# Minibinder design against a scytalone dehydratase-like protein

The target was a scytalone dehydratase-like domain-containing protein from leotiomyceta.

Target sequence: MDPSVGSELAYILKEVTFEWADSYDAKDWNRLRKILAPTLRVDYSEVTGESLKVVSRDEFVGIVSSENFVGDPLVDTQHLVGASRFTRASEDEVQGFHQIRAAHQRYTSPDKTQVEAKGHGHALIRHDYKKIDGKWLLAGLKPTVRWNEYDFEKIFKGH

Starting binder: MLTKEEEERREKEFKEAFKEMKEAYQEIKEKDGDPSITFTKFLREEIKKNGFEEYGLIVLAMI

The two are predicted to dock like this:
């Protein structure tokens, strides 16, 4: 039975996850970089059954910020983080489990007067936090997408 | 280790494949309505099946 974290640490970790979510929505990649560990463990096992992968902070930000994905100026997002719980794995490691709804809207042109597509993801996401040099950083993710609503496949160019 | 030219060729190939994957999923939705498989899972499976594993991390951007 893992011990819970205290309310003060839970608040700090919620702020890390808030910065993750809001950096996507604001397309502020410097904010994203500031809360990431130098490397991240990404776990696709709930999606594909594949093994854990390790990526650098630069690779992670580069993928998300690409104009083929969240960096696309025609795509607006809102990553709404709902209820959370935390489990301490060690003195310097915590797992957070967050209910998330990620709304996406694609527009036909930069004036954003006409919507081309809407698509939402409904998921549970595990964030893995690691304390590095006295600072808690996001060091891993494990998404479990429960379902998509509307036409998520029409949101990102993807290339 | 790929050269820059090889990387550019692979990206062009993946761009075409990604378009086809989106179209395939849309056809499933049109035929069956809301499918039980999510687009993200479908995409990841198609990337693996078609030999594009180097692009598999894009699902991180699709949350």
């Amino acid at each position: 039975m893992d011990p819970s974290v205290g309310s003060e640490l839970a608040y700090i970790l919620k702020e890390v996850t808030f910065e993750w979510a809001d950096s996507y929505d604001a397309k502020d990649w410097n904010r994203l970089r500031k809360i990431l560990a130098p490397t991240l463990r990404v776990d696709y096992s709930e999606v594909t059954g594949e093994s854990l992968k390790v990526v650098s902070r630069d690779e992670f930000v580069g993928i998300v910020s690409s104009e083929n994905f969240v960096g696309d100026p025609l795509v607006d997002t809102q990553h709404l983080v709902g209820a959370s719980r935390f489990t301490r794995a060690s003195e310097d490691e915590v797992q957070g489990f967050h209910q998330i709804r990620a709304a996406h809207q694609r527009y036909t042109s930069p004036d954003k007067t006409q919507v081309e597509a809407k698509g939402h993801g409904h998921a549970l996401i595990r964030h893995d936090y690691k304390k590095i040099d006295g600072k808690w950083l996001l060091a891993g993710l494990k998404p479990t997408v429960r379902w998509n609503e509307y036409d998520f496949e029409k949101i990102f160019k993807g290339h | 280790m790929l050269t820059k030219e090889e990387e550019e060729r692979r990206e062009k190939e993946f761009k075409e494949a990604f378009k086809e994957m989106k179209e395939a999923y849309q056809e499933i939705k049109e035929k069956d309505g809301d499918p039980s498989i999510t687009f993200t899972k479908f995409l990841r499976e198609e990337i693996k099946k078609n030999g594009f594993e180097e692009y598999g991390l894009i699902v991180l951007a699709m949350i």

Every structure and every effect on binding described here was predicted by computation, not measured.

## Helix 1 and the target's C-terminal end

Step 1 made F14T+K15F in binder helix 1, where both residues had rested against target H159. It scored below the template (the best design so far, here the starting binder) and was dropped. T14 kept no steady contact, while F15 settled against target I63, S66, N68 and F69. The binder shifted and its F18 left target K157 and G158, so the new ring may have pulled the helix out of place.

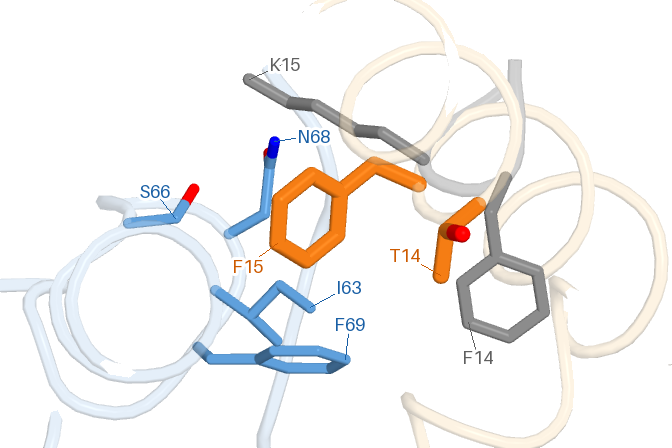
F14T+K15F near target I63, S66, N68 and F69, with the old binder laid onto the new pose (old side chains gray, new ones orange, target residues blue). In every panel, a dashed line is a polar contact in that particular model; a bond that most other predictions lack is treated as absent in the text.

Step 2, K22Q+I58F, changed a lysine hydrogen-bonded to the backbone of target F156 and a helix 3 isoleucine lying against target F69. The pair scored below the template. Q22 bonded to the backbones of target E153 and F156, and F58 still met F69. Binder V59 and L60 lost contacts, however, suggesting that the larger ring disturbed helix 3.

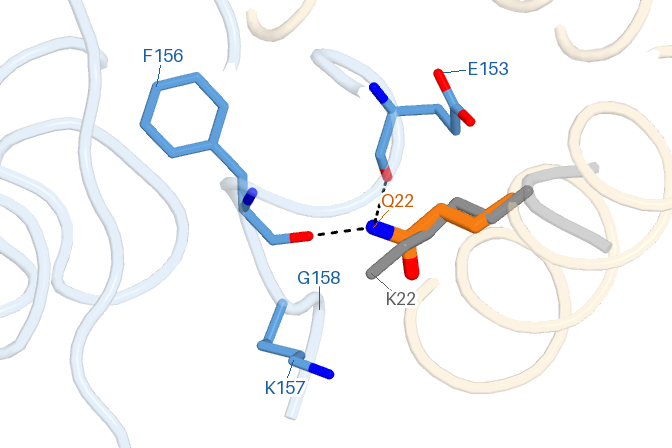
K22Q beside target E153, F156, K157 and G158.

## Helices 2 and 3 around target Y44

Step 3 introduced R44L+G56L. Binder R44, in helix 2, had touched target V47 and T48 and formed a salt bridge with E50, but lay near the positive K53; binder G56, in helix 3, only grazed target Y44. This design scored above the template and replaced it. L44 kept the V47 and T48 contacts, L56 packed against target Y44 and K53, and the backbones of binder L56 and L57 both hydrogen-bonded to Y44. Relief of charge repulsion and a better-seated helix 3 could each have contributed.

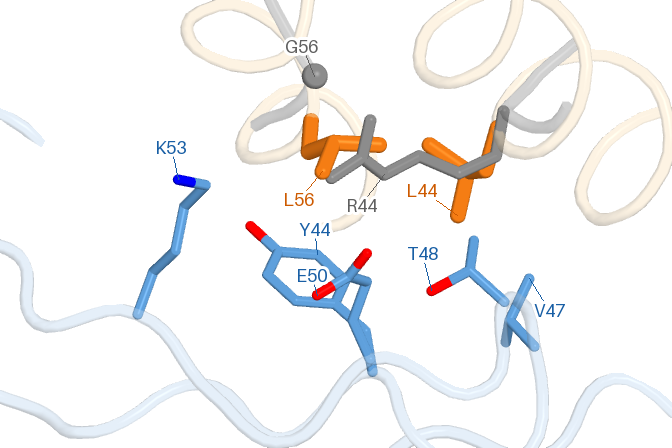
R44L+G56L with target Y44, V47, T48, E50 and K53.

In step 4, T40E+I58V altered a helix 2 contact with target V145 and the helix 3 contact with F69. It scored level with the template and was not kept. E40 added packing against target F152 and a hydrogen bond to N148, while V58 still reached F69. Either both substitutions mattered little or their effects cancelled.

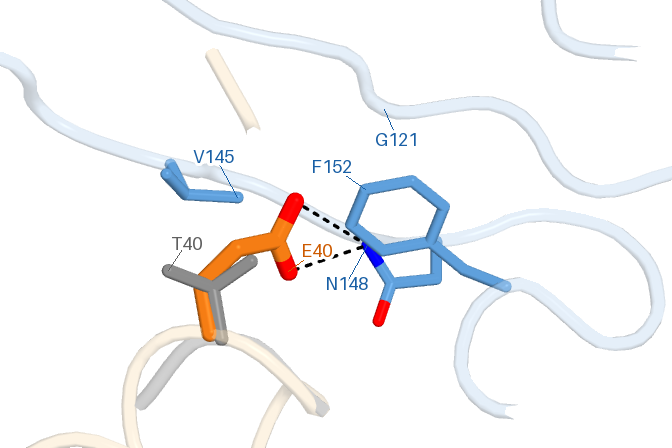
T40E with target G121, V145, N148 and F152.

Step 5 combined K15Q+K22G+L57D. K15 had touched target H159, K22 had bonded to F156, and L57 had lain among target V42, K53, V55 and I63. The design scored about the same as the template, which stayed. Q15 moved to target N68, G22 lost the hydrogen bond, and D57 gained a hydrogen bond to target Y44 and a salt bridge with K53. These polar contacts may have offset the losses.

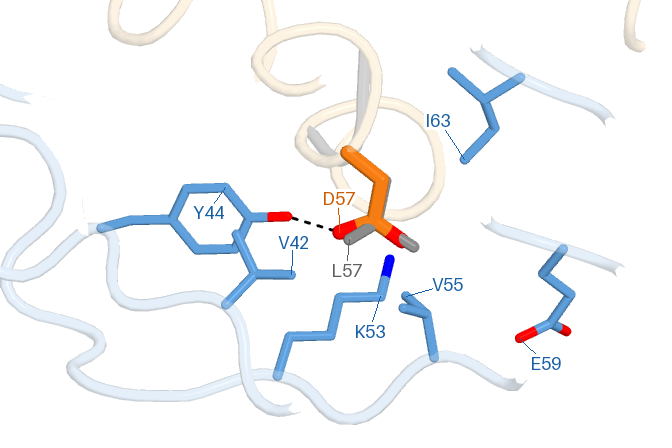
L57D among target V42, Y44, K53, V55 and I63.

Step 6 tried K15Q+L56K, at residues touching target H159 and target Y44 and K53, respectively. The result scored below the template. Q15 hydrogen-bonded to the H159 backbone, and K56 held Y44 but lost K53. Placing one lysine near another was a plausible cost, though it was not tested alone.

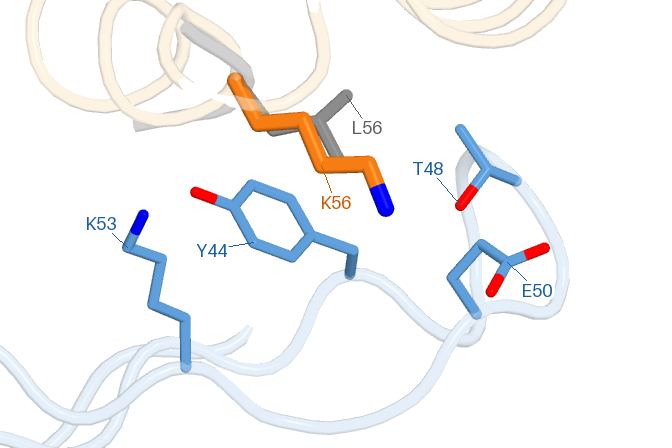
L56K near target Y44, T48, E50 and K53.

## Target F69 and the binder's tail

Step 7 was Q26R+I47L+I58Y. Binder Q26 had touched target E153, I58 had touched F69, and I47 had no steady partner. It scored far below the template. R26 moved to target K154, L47 remained out of contact, and Y58 spread onto target I63 as well as F69. Binder L60 lost a backbone hydrogen bond to target Y24, again suggesting that a ring at position 58 displaced helix 3.

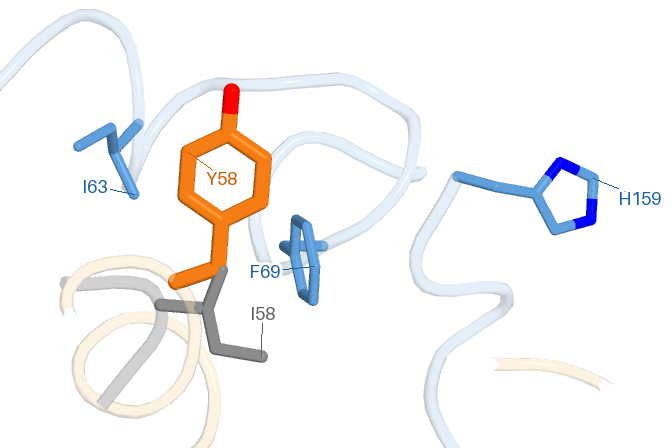
I58Y with target I63, F69 and H159.

Step 8 made T40I+M62V+I63M. T40 had met target V145; in the binder's tail, M62 had touched target F69, F152 and F156, and I63 had touched P143. The variant scored below the template. I40 added target N148 and F152, and M63 added I125, but V62 lost F152. Valine's short, branched side chain may have been a poor replacement for a flexible methionine among aromatic rings.

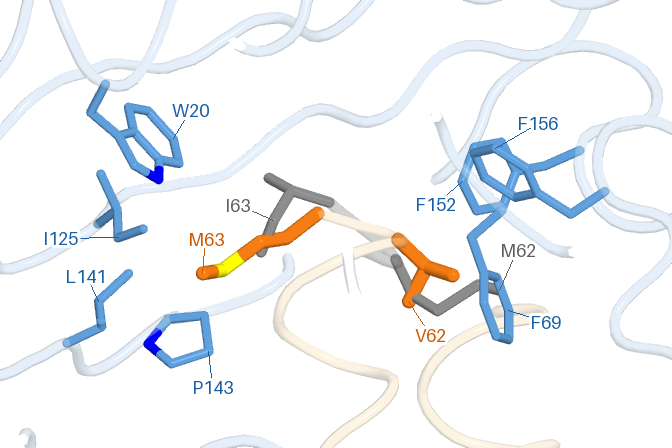
M62V+I63M with target F69, I125, P143, F152 and F156.

## Helix 2 and neighboring helix 3

Step 9, L44D+E53P, replaced the leucine against target V47 and T48 and a helix 3 glutamate that only brushed target K53. It scored far below the template. No reliable pose emerged, so contacts could not explain the drop. In general, aspartate suits a nonpolar patch poorly, and proline can disrupt a helix.

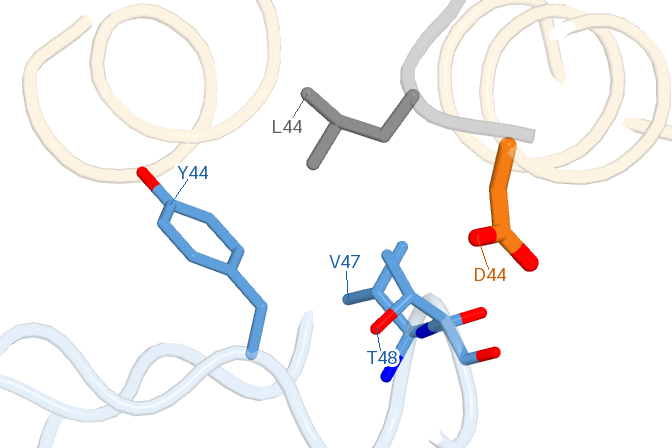
L44D with target Y44, V47 and T48.

Step 10 brought together K15Q+T40E+V59I, at residues that had touched target H159, V145 and Y44, respectively. Scoring above the template, it became the new one. Q15 made only glancing contacts, E40 again added target F152 and the hydrogen bond to N148, and I59 stayed against Y44. Binder T38 also reached N148. A little more nonpolar bulk at position 59 may have complemented E40, but K15Q and T40E had each appeared earlier without a gain and V59I was not isolated, so the credit belonged to the combination.

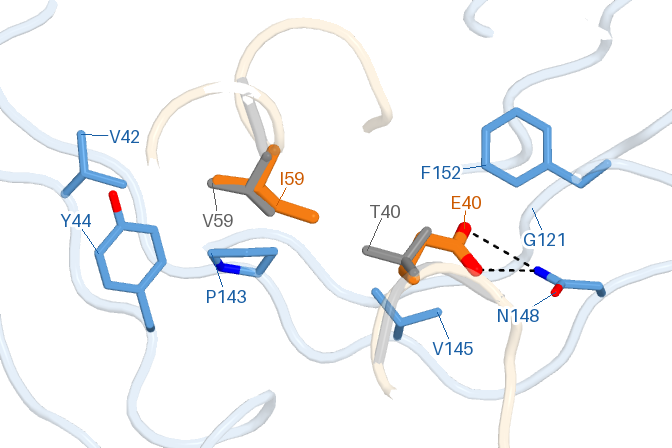
T40E+V59I with target Y44, P143, V145, N148 and F152.

## Contacts with target F69 and F152 to F156

In step 11, Q26E+F39K+A61R changed Q26 against target E153 and K154, F39 against F152 and E153, and A61 against V64 and F69. The backbone of F39 had also bonded to target N148. The design scored far below the template and could not be placed with confidence. With no contacts to inspect, one possible cause was the introduction of long, charged side chains at two nonpolar positions.

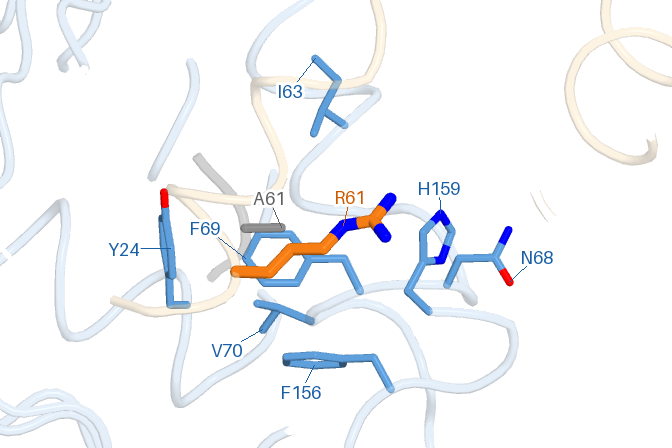
A61R with target Y24, I63, F69, V70 and F156.

Step 12 tested K22Y+L56I, where K22 had bonded to target F156 and L56 had both packed against and bonded to target Y44. This pair scored far below the template. Y22 lay against target E153 and K154, and I56 against Y44 and K53, but both hydrogen bonds vanished. Losing the F156 bond had been tolerated in step 5, so tyrosine's bulk or isoleucine's branching near the backbone seemed likelier causes.

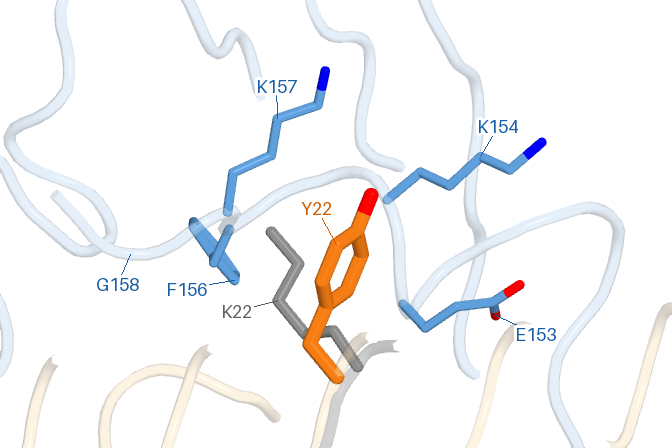
K22Y beside target E153, K154 and F156.

Step 13 made E11N+E53Q+I58Y. The two glutamates had only skimmed target N68 and K53, while I58 sat against F69. The outcome was a score far below the template's. N11 had no steady contact, Q53 remained marginal, and Y58 reached target I63 and F69. As in step 7, binder L60 lost its bond to target Y24, strengthening the inference that tyrosine crowded this site.

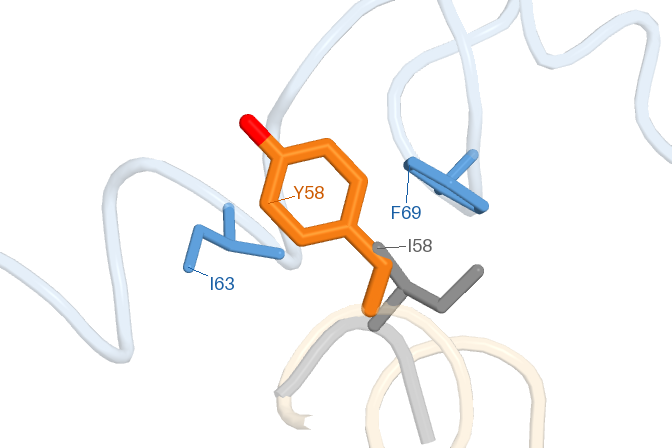
I58Y against target I63 and F69.

## The tail and the target's strands

Step 14 combined E40K+L44F+I63L. E40 had engaged target V145, N148 and F152, and L44 had covered V47 and T48. Binder I63 had touched target W20, I125 and P143, with a backbone hydrogen bond to H79. Together the substitutions scored far below the template. F44 kept its partners, but K40 nearly lost contact, and binder T38 left target V145, W147 and N148. L63 retained W20 and otherwise switched to target A102 and G121. The charge reversal may have loosened the start of helix 2, with the rearranged tail another possible cost.

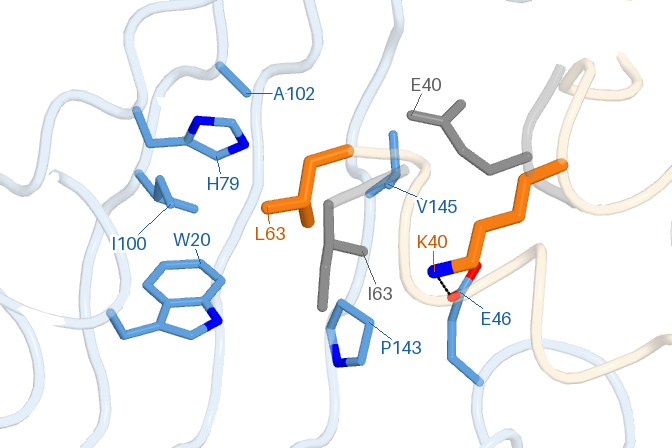
E40K+I63L with target W20, H79, A102, P143 and V145.

Step 15, K48Y+L60I+I63W, changed the same tail residue, a helix 2 lysine salt-bridged to target E50, and a leucine against target V42, F60 and L141. It scored below the template. Y48 lost the salt bridge, and I60 added target Y44 and P143 but lost the backbone bond to Y24. W63 spread across target I100, A102, G121 to A123 and V145. Broader packing apparently did not make up for the lost polar contacts.

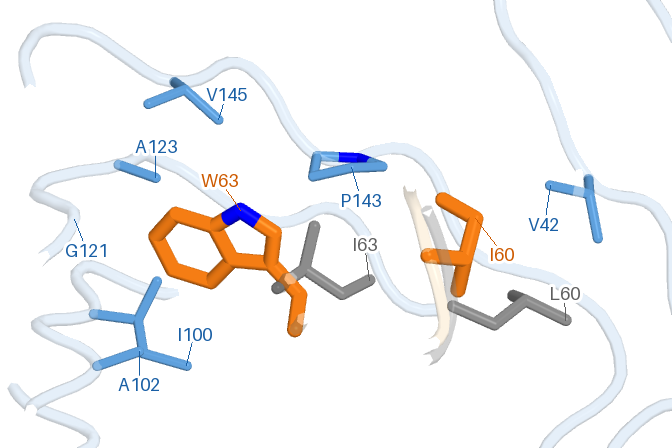
L60I+I63W among target V42, I100, A102, A123, P143 and V145.

## Helix 1 and target D151 and E153

Step 16 introduced K22N+K29I. K22 had bonded to target F156, while K29 had formed salt bridges with target D151 and E153 and a hydrogen bond to the Y150 backbone. The variant scored far below the template. N22 preserved its bond, whereas I29 merely grazed E153, and binder T38 lost target W147 and N148. Removing the positive charge from this acidic patch was the likeliest cause.

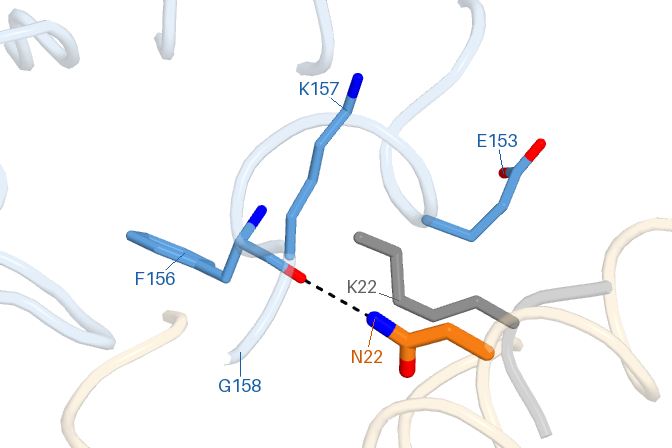
K22N beside target E153, F156, K157 and G158.

Step 17 made Q26N+K29F+A61V, changing that same K29 along with Q26, against target E153 and K154, and A61, against V64 and F69. It too scored far below the template. N26 hardly reached its partners and F29 had no steady contact, although V61 added target V70 and F156. Binder T38 and F39 both lost their hold on target N148. The missing salt bridges probably mattered again, though crowding by valine could not be excluded.

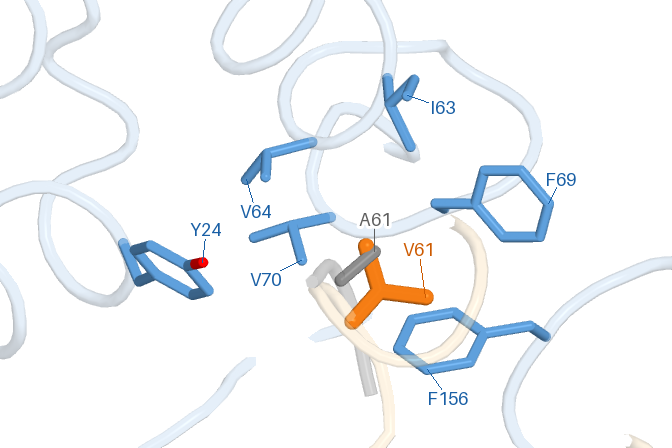
A61V among target V64, F69, V70 and F156.

## The whole interface

The best design came from step 10 and carried K15Q+T40E+R44L+G56L+V59I. It scored far above the starting binder, and its interface was predicted with confidence.

Final binder: MLTKEEEERREKEFQEAFKEMKEAYQEIKEKDGDPSITFEKFLLEEIKKNGFEEYLLIILAMI

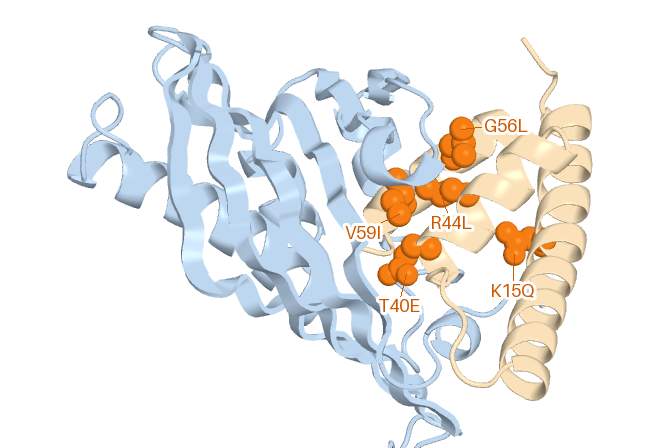
The final complex, with the target pale blue, the binder pale orange and side chains that differ from the start as orange spheres.

The predictions favored a largely aliphatic helix 3 and tail: L56, L57 and I59 around target Y44, L60 against V42, F60 and L141, modest side chains at 58 and 61 beside F69, M62 against F152 and F156, and I63 against W20, I125 and P143. Backbone hydrogen bonds to target Y44, Y24 and H79 accompanied this packing. On helix 2 they favored aromatic F39 against target F152, E40 bonded to N148, leucine at 44 and a positive K48 near E50. On helix 1 they favored a positive K29 facing target D151 and E153.

Because substitutions were always tried in groups, these preferences remained inferences. The predictions disfavored designs with rings at binder position 58, nonpolar residues at 29, aspartate at 44, or positive charges at 39, 40, 56 or 61. Extra packing did not rescue designs that gave up the backbone bond to target Y24 or the salt bridges of binder K29.